A nanobody against a DUF167 domain-containing protein

The target, a DUF167 domain-containing protein from Pirellulaceae: MIEVAVHAKPGASKNVVGGTHDGRLQVRVTAPADKGKANAAIRKVLGKALSIPPSSIELISGATSRQKRFAIDADAQTADRIQNELQRLMTSG

The starting nanobody: QVQLVESGGGVVQAGGSLRLSCAASGSTSNIETMAWYRQAPGNVRRLVAAIYIVINTINYEDSVRGRFTISRDNAENTVSLQMNSLKPEDTAIYYCNVSQLDPSTGIIVDSWGQGTQVTVSS

Folding the sequences together gives this model.
Amino acid sequence: MIEVAVHAKPGASKNVVGGTHDGRLQVRVTAPADKGKANAAIRKVLGKALSIPPSSIELISGATSRQKRFAIDADAQTADRIQNELQRLMTSG
Amino acid sequence: QVQLVESGGGVVQAGGSLRLSCAASGSTSNIETMAWYRQAPGNVRRLVAAIYIVINTINYEDSVRGRFTISRDNAENTVSLQMNSLKPEDTAIYYCNVSQLDPSTGIIVDSWGQGTQVTVSS
Repeated sequence: MIEVAVHAKPGASKNVVGGTHDGRLQVRVTAPADKGKANAAIRKVLGKALSIPPSSIELISGATSRQKRFAIDADAQTADRIQNELQRLMTSG
Repeated sequence: QVQLVESGGGVVQAGGSLRLSCAASGSTSNIETMAWYRQAPGNVRRLVAAIYIVINTINYEDSVRGRFTISRDNAENTVSLQMNSLKPEDTAIYYCNVSQLDPSTGIIVDSWGQGTQVTVSS
């Protein structure tokens, strides 16, 4: 299992996963910052960016905060691939 | 990478008190969470109390709420657990946990102490 720290920007003009804010992966979603709509949208765009199902991604903390933490359920080889992809996404902003 | 040193465990009578302490040293930057977990024999390790530093929140397991207090000393990178009104059911190995943000990947990395035994006799 991997735990990822995210800086969320709801209400953006488009969905984007990439770049960094204060050491956190930046995730922009068009969904509003409203009662889990942004959280669900973040799971979808993050899953797409990492090539994993959104059902393997769970919000652990920060439900009402831009500073969010997600757990990703993955075996060791999938976890290594995800870590490499995260490093790439963090530099692509 | 952080090294964690736990202290304060021992044997105590029911109704008594203990104070656990955990000092974090080494690479202590980007700490996200400081926490105590416990594991009773035959059970999984479970959260007792946590300080979520970035969102400034403290959580307690329901069974310890009102009896246990987690606190931290920012200057010393020390987390403590004051345990009052101890019960035999609190008997467990208590583990210090620190999580840190790796800013190159955005991944949270956990570090664990070796554990300290708390035994509450009736």

The site spans target strands (Ile2 to Ala5, Arg24, Leu25, Ile60, Ser61, Gln67, Arg69), loops (Asp22, Gly23, Gly62, Ser65) and helical residues (Gln83, Leu86, Gln87, Met90). The nanobody meets it with all three CDR loops. Numbering is sequential along each chain and follows no antibody scheme. Every structure and binding outcome here is a computed prediction, not a measurement. The starting design is the first running best.

1. What would you expect S99E to do to binding? Probably weaken it. Ser99, in the binder's CDR3, grazes target Arg69, and with glutamate the model finds no reliable pose. An acid might seem a good partner for arginine, but its extra length or the nearby target Glu3 may work against it. Ser99 stays.

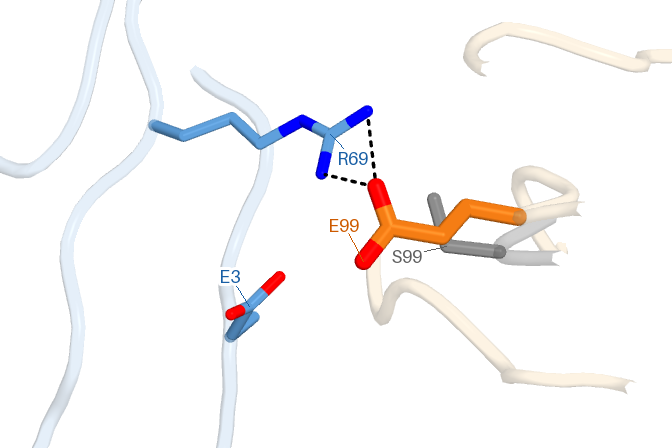
Close-up of S99E with target Glu3 and Arg69; in these close-ups the old side chain is gray, the new one orange and the target's residues blue. These views use one predicted model apiece and draw its polar contacts as dashes; the text goes by what most predictions agree on, which may be fewer bonds.

2. Is the S104R candidate predicted to bind better or worse than the running best? Neither; it is about the same. Serine and arginine at this CDR3 position both just brush the target's helical Gln87 and Met90. The long side chain seems to find room but no partner, and it is not kept.

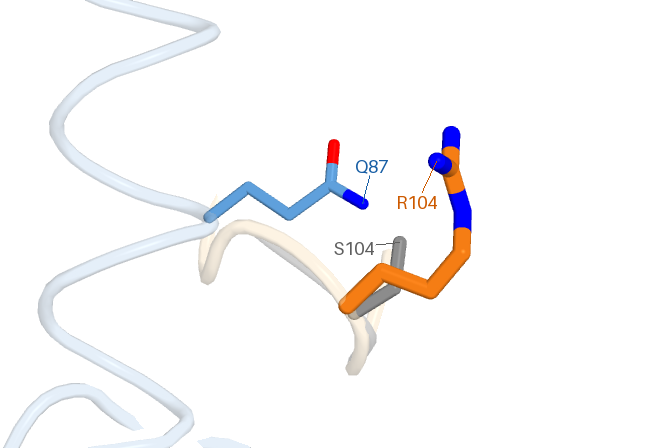
Close-up of S104R with target Gln87.

3. Would S104D make a stronger or a weaker candidate? Weaker, the prediction suggests. The serine's light touch on target Gln87 and Met90 gives way to an uncertain pose. Since arginine is tolerated, negative charge is a likelier problem than size, though no contact shows why. The change is dropped.

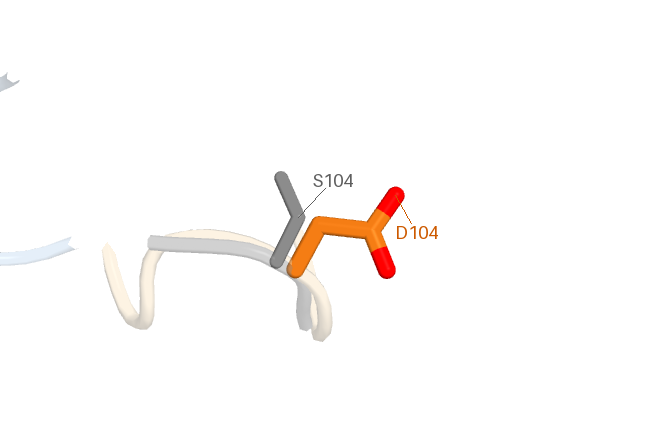
Close-up of S104D, with no target residue near enough to draw.

4. What might S104R and I108E together do to binding? They are predicted to weaken it greatly, and no dependable pose emerges. In the running best, CDR3's Ile108 makes a backbone hydrogen bond with target Glu3 and lies against Glu3, Ala5 and Arg69. S104R alone is neutral, so suspicion falls on I108E, which replaces a hydrophobic side chain with an acid beside another acid. Neither is kept.

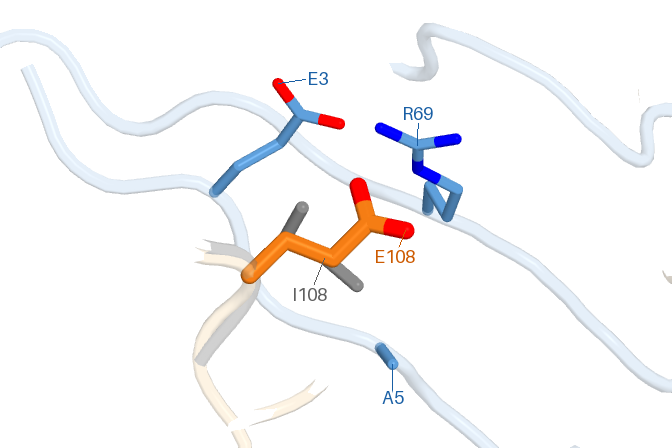
I108E, overlaid on the earlier design's pose, with target Glu3, Ala5 and Arg69.

5. Does a candidate with Y52P, L101E and S104G bind better or worse? Far worse in the model, which cannot place it with confidence. Beforehand, CDR2's Tyr52 grazes target Arg69, CDR3's Leu101 rests on Gly23 and Arg24, and Ser104 skims the helix. Proline could distort CDR2, glutamate could be unwelcome near target Asp22, and glycine could loosen CDR3. The effects cannot be separated, and all three changes are discarded.

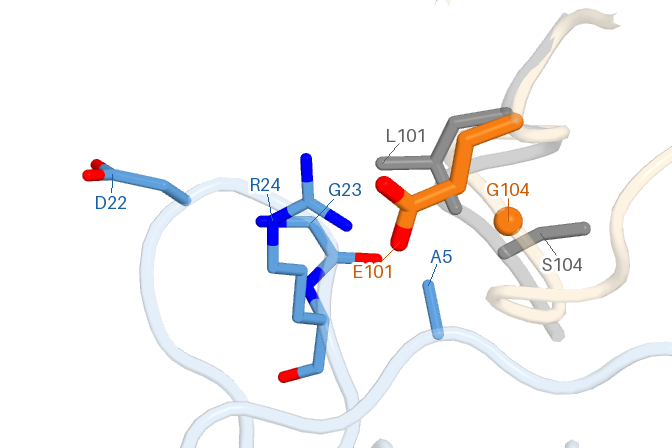
L101E and S104G, overlaid on the earlier design's pose, with target Ala5, Asp22, Gly23 and Arg24.

6. Would T33S with G106A make a stronger or a weaker candidate? Stronger, by the prediction. In CDR1, Ser33 keeps the threonine's hydrogen bond to target Arg69. In CDR3, Ala106 keeps the glycine's backbone hydrogen bond with target Ala5 and adds packing against Arg24, Leu25 and Met90, although binder Leu101 loses its hold on Arg24. The new methyl plausibly fills a small hollow, but neither change is tested alone. This becomes the running best.

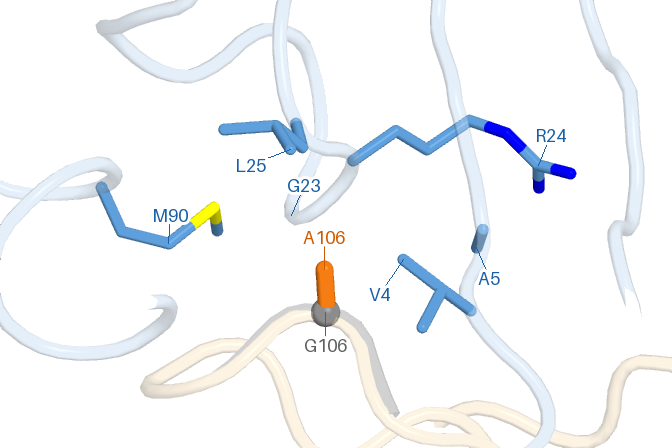
Close-up of G106A with target Val4, Ala5, Gly23, Arg24, Leu25 and Met90.

7. How would you expect S33D, S99G and S104F to affect binding? The model has it falling steeply. Asp33 turns the hydrogen bond with target Arg69 into a salt bridge, Gly99 gives up a faint contact with that arginine, and Phe104 only skims Leu86, Gln87 and Met90. Elsewhere, binder Tyr52 comes off target Ser61 and binder Ile108 off Ala5. The new salt bridge apparently cannot offset the combined losses, and the running best stands.

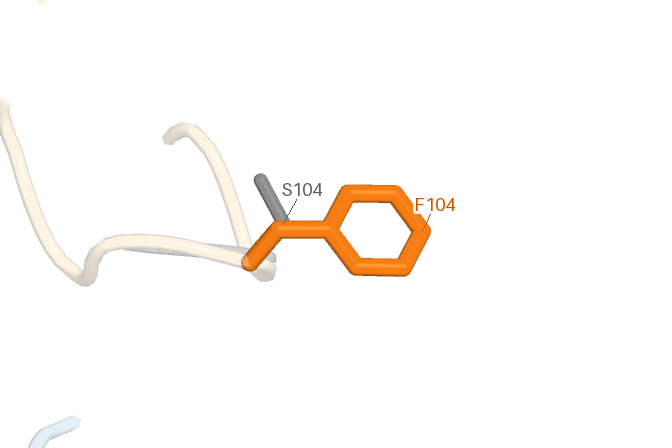
Close-up of S104F, with no target residue near enough to draw.

8. Does the P103K candidate bind better or worse than the running best? Better; predicted binding improves. CDR3's Pro103 has only glancing contact with target Gly23 and Met90, whereas lysine settles against Gly23. Its flexible chain may fit this loop more closely, and its positive charge may suit the neighboring target Asp22. The change is carried forward.

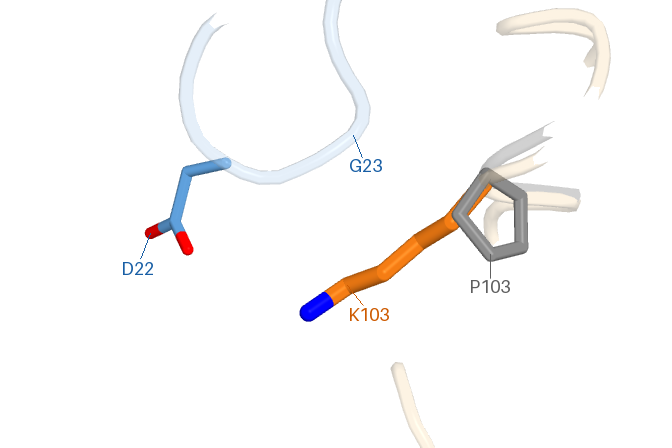
Close-up of P103K with target Asp22 and Gly23.

9. Would V54I make a stronger or a weaker candidate? Neither; the two are predicted to be equivalent. Both side chains at this CDR2 position lean on target Gln67, while the binder's adjacent Ile55 loses its own packing there. The extra carbon may simply shift contact between neighbors. The running best retains Val54.

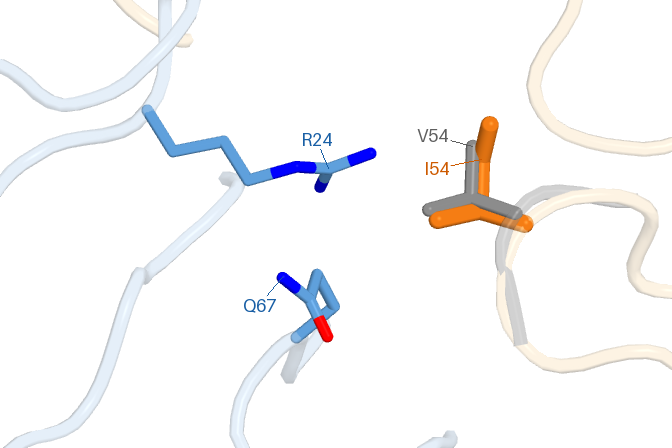
Close-up of V54I with target Arg24 and Gln67.

10. What should I55M and L101F do to binding? Probably weaken it severely. In the running best, CDR2's Ile55 sits against target Ser61, Ser65 and Gln67, and Leu101 against Gly23; the candidate has no trustworthy pose. Both replacements are hydrophobic, so shape is a plausible cause: methionine is longer and unbranched, and phenylalanine is bulkier. Either could be responsible, and both are set aside.

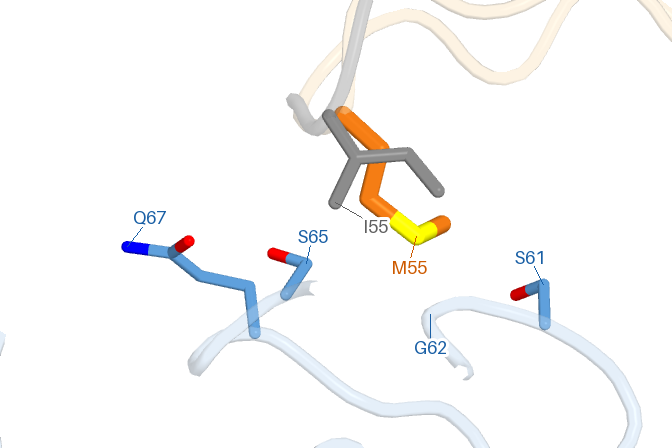
Close-up of I55M with target Ser61, Gly62, Ser65 and Gln67.

11. Does S33Y leave binding better or worse? Worse; predicted binding drops. The binder's serine forms a hydrogen bond with target Arg69, which tyrosine scarcely contacts. Tyrosine also has a hydroxyl, but its ring probably holds that group too far out to make the same bond. Ser33 stays.

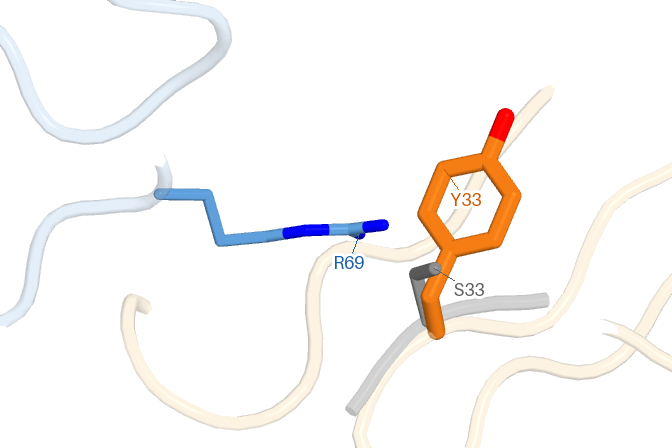
Close-up of S33Y with target Arg69.

12. Would E32Y make a stronger or a weaker candidate? Much weaker, according to the model. CDR1's Glu32 forms a salt bridge with target Arg24, and with tyrosine there is no convincing pose. A neutral ring cannot supply the matching charge, which suggests that this pair helps anchor the nanobody. Glu32 stays.

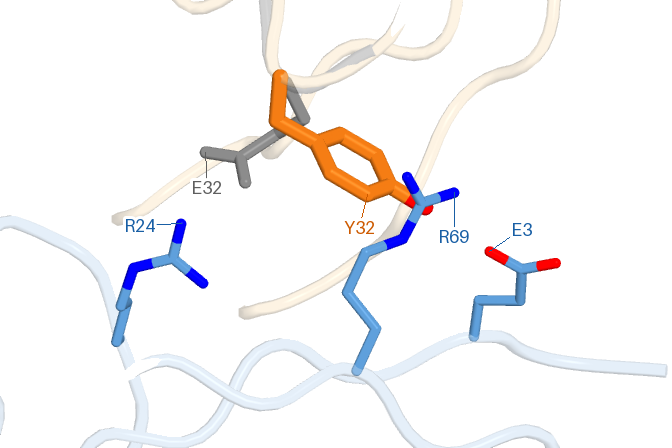
E32Y, overlaid on the earlier design's pose, with target Glu3, Arg24 and Arg69.

13. What would you expect from I55V together with D102N? Probably stronger binding. Where Ile55 presses on target Ser61, Ser65 and Gln67, valine touches them and Gly62 only lightly. CDR3's residue 102 grazes target Gly23 either way, and binder Leu101 regains its packing on Arg24. A smaller residue 55 may let the loops settle, or removing an acid near target Asp22 may help. The pair is carried forward, with the credit unresolved.

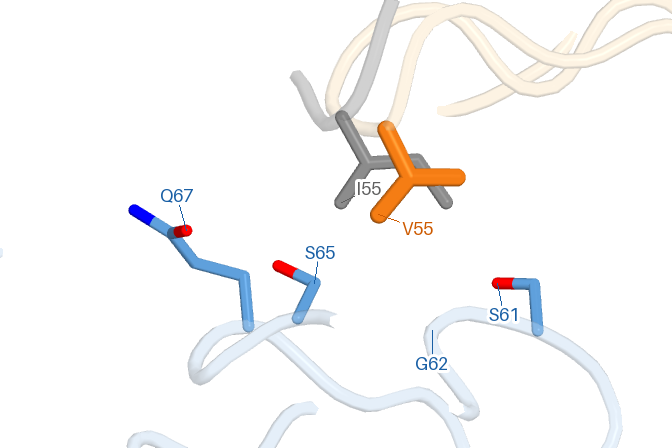
Close-up of I55V with target Ser61, Gly62, Ser65 and Gln67.

14. Does a candidate with Y52N and I108R bind better or worse? Far worse, and in a different pose, the model predicts. Tyr52 lies on target Ile60 and Ser61 in the running best, but Asn52 hydrogen-bonds to Gln83 instead. Arg108 makes no lasting contact, losing the isoleucine's backbone bond to Glu3 and its packing on Glu3, Ala5 and Arg69. Removing two packing side chains probably undermines the original fit. Neither change is kept.

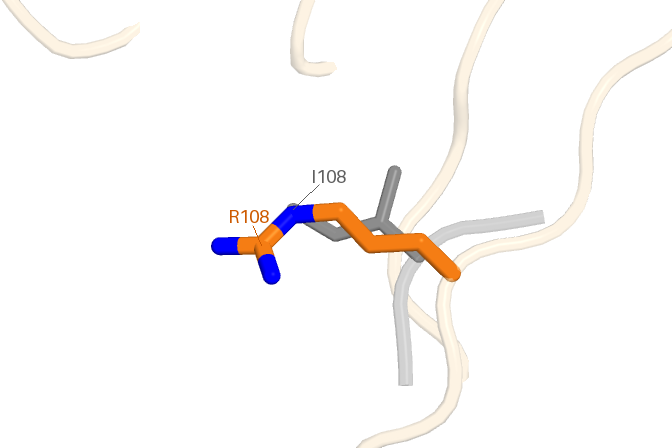
I108R, with the old binder overlaid on the new pose and no target residue near enough to draw.

15. Would V54I, Q100R and D110S make a stronger or a weaker candidate? Stronger, the computation indicates. Ile54 rests on target Arg24 and Gln67 just as valine does, and CDR3's residue 100 has no consistent target contact before or after. Serine at 110, also in CDR3, removes a negative charge from beside target Glu3. Relieving that repulsion is a reasonable explanation, especially as V54I alone is neutral in an earlier background, but D110S is not isolated. All three are carried forward.

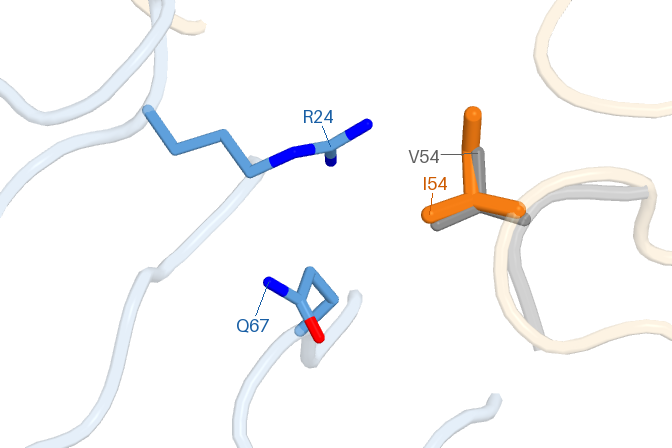
Close-up of V54I with target Arg24 and Gln67.

16. What might V55T and K103S do to binding? Probably weaken it. Threonine, like valine, makes only light contact around target Gly62, Ser65 and Gln67, and it also grazes Ser61. In the running best, Lys103 forms a salt bridge with target Asp22 and lies against Gly23, whereas serine merely brushes Gly23 and Met90. Losing the lysine is the likelier cause, though the threonine may contribute. Both are dropped.

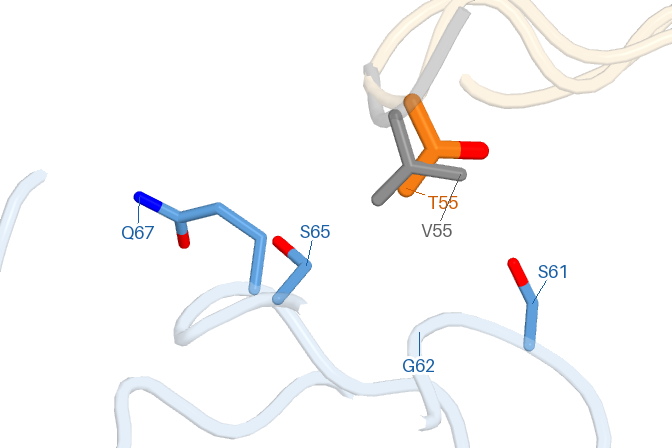
Close-up of V55T with target Ser61, Gly62, Ser65 and Gln67.

The best design overall is candidate 15, which carries T33S, V54I, I55V, Q100R, D102N, P103K, G106A and D110S. It is predicted to bind far better than the start, with a confidently modeled interface.

Its sequence: QVQLVESGGGVVQAGGSLRLSCAASGSTSNIESMAWYRQAPGNVRRLVAAIYIIVNTINYEDSVRGRFTISRDNAENTVSLQMNSLKPEDTAIYYCNVSRLNKSTAIIVSSWGQGTQVTVSS

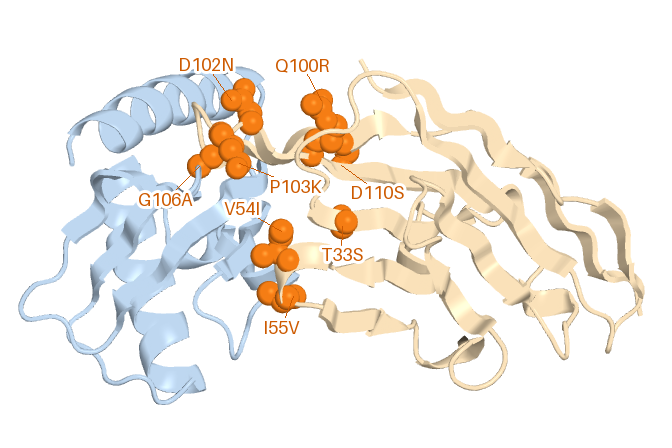
The whole final complex, with the target pale blue, the binder pale orange and the side chains that differ from the start as orange spheres.

What does this target want from a binder? The predictions favor a CDR3 that runs along the target's first strand, with backbone hydrogen bonds from binder residues 106 and 108 to Ala5 and Glu3. Nonpolar side chains surround these bonds: a small Ala106 against target Arg24, Leu25 and Met90, Ile107 against Ile2, Gln83 and Leu86, Ile108 against Glu3, Ala5 and Arg69, and Leu101 against Gly23 and Arg24. In CDR2, the aromatic Tyr52 covers target Ile60 and Ser61, and valine or isoleucine at 54 meets Arg24 and Gln67.

Among polar contacts, the predictions favor an acid at binder position 32 for target Arg24, lysine at 103 for Asp22, and small hydroxyl side chains at 33 and 99, where both serines hydrogen-bond to Arg69 in the final model. They disfavor tyrosine at 32 or 33, glutamate at 99 and aspartate at 104. On the less certain evidence of combined changes, they also favor neutral residues at 102 and 110, and argue against a charge at 108, an acid or a ring at 101, and replacing Tyr52.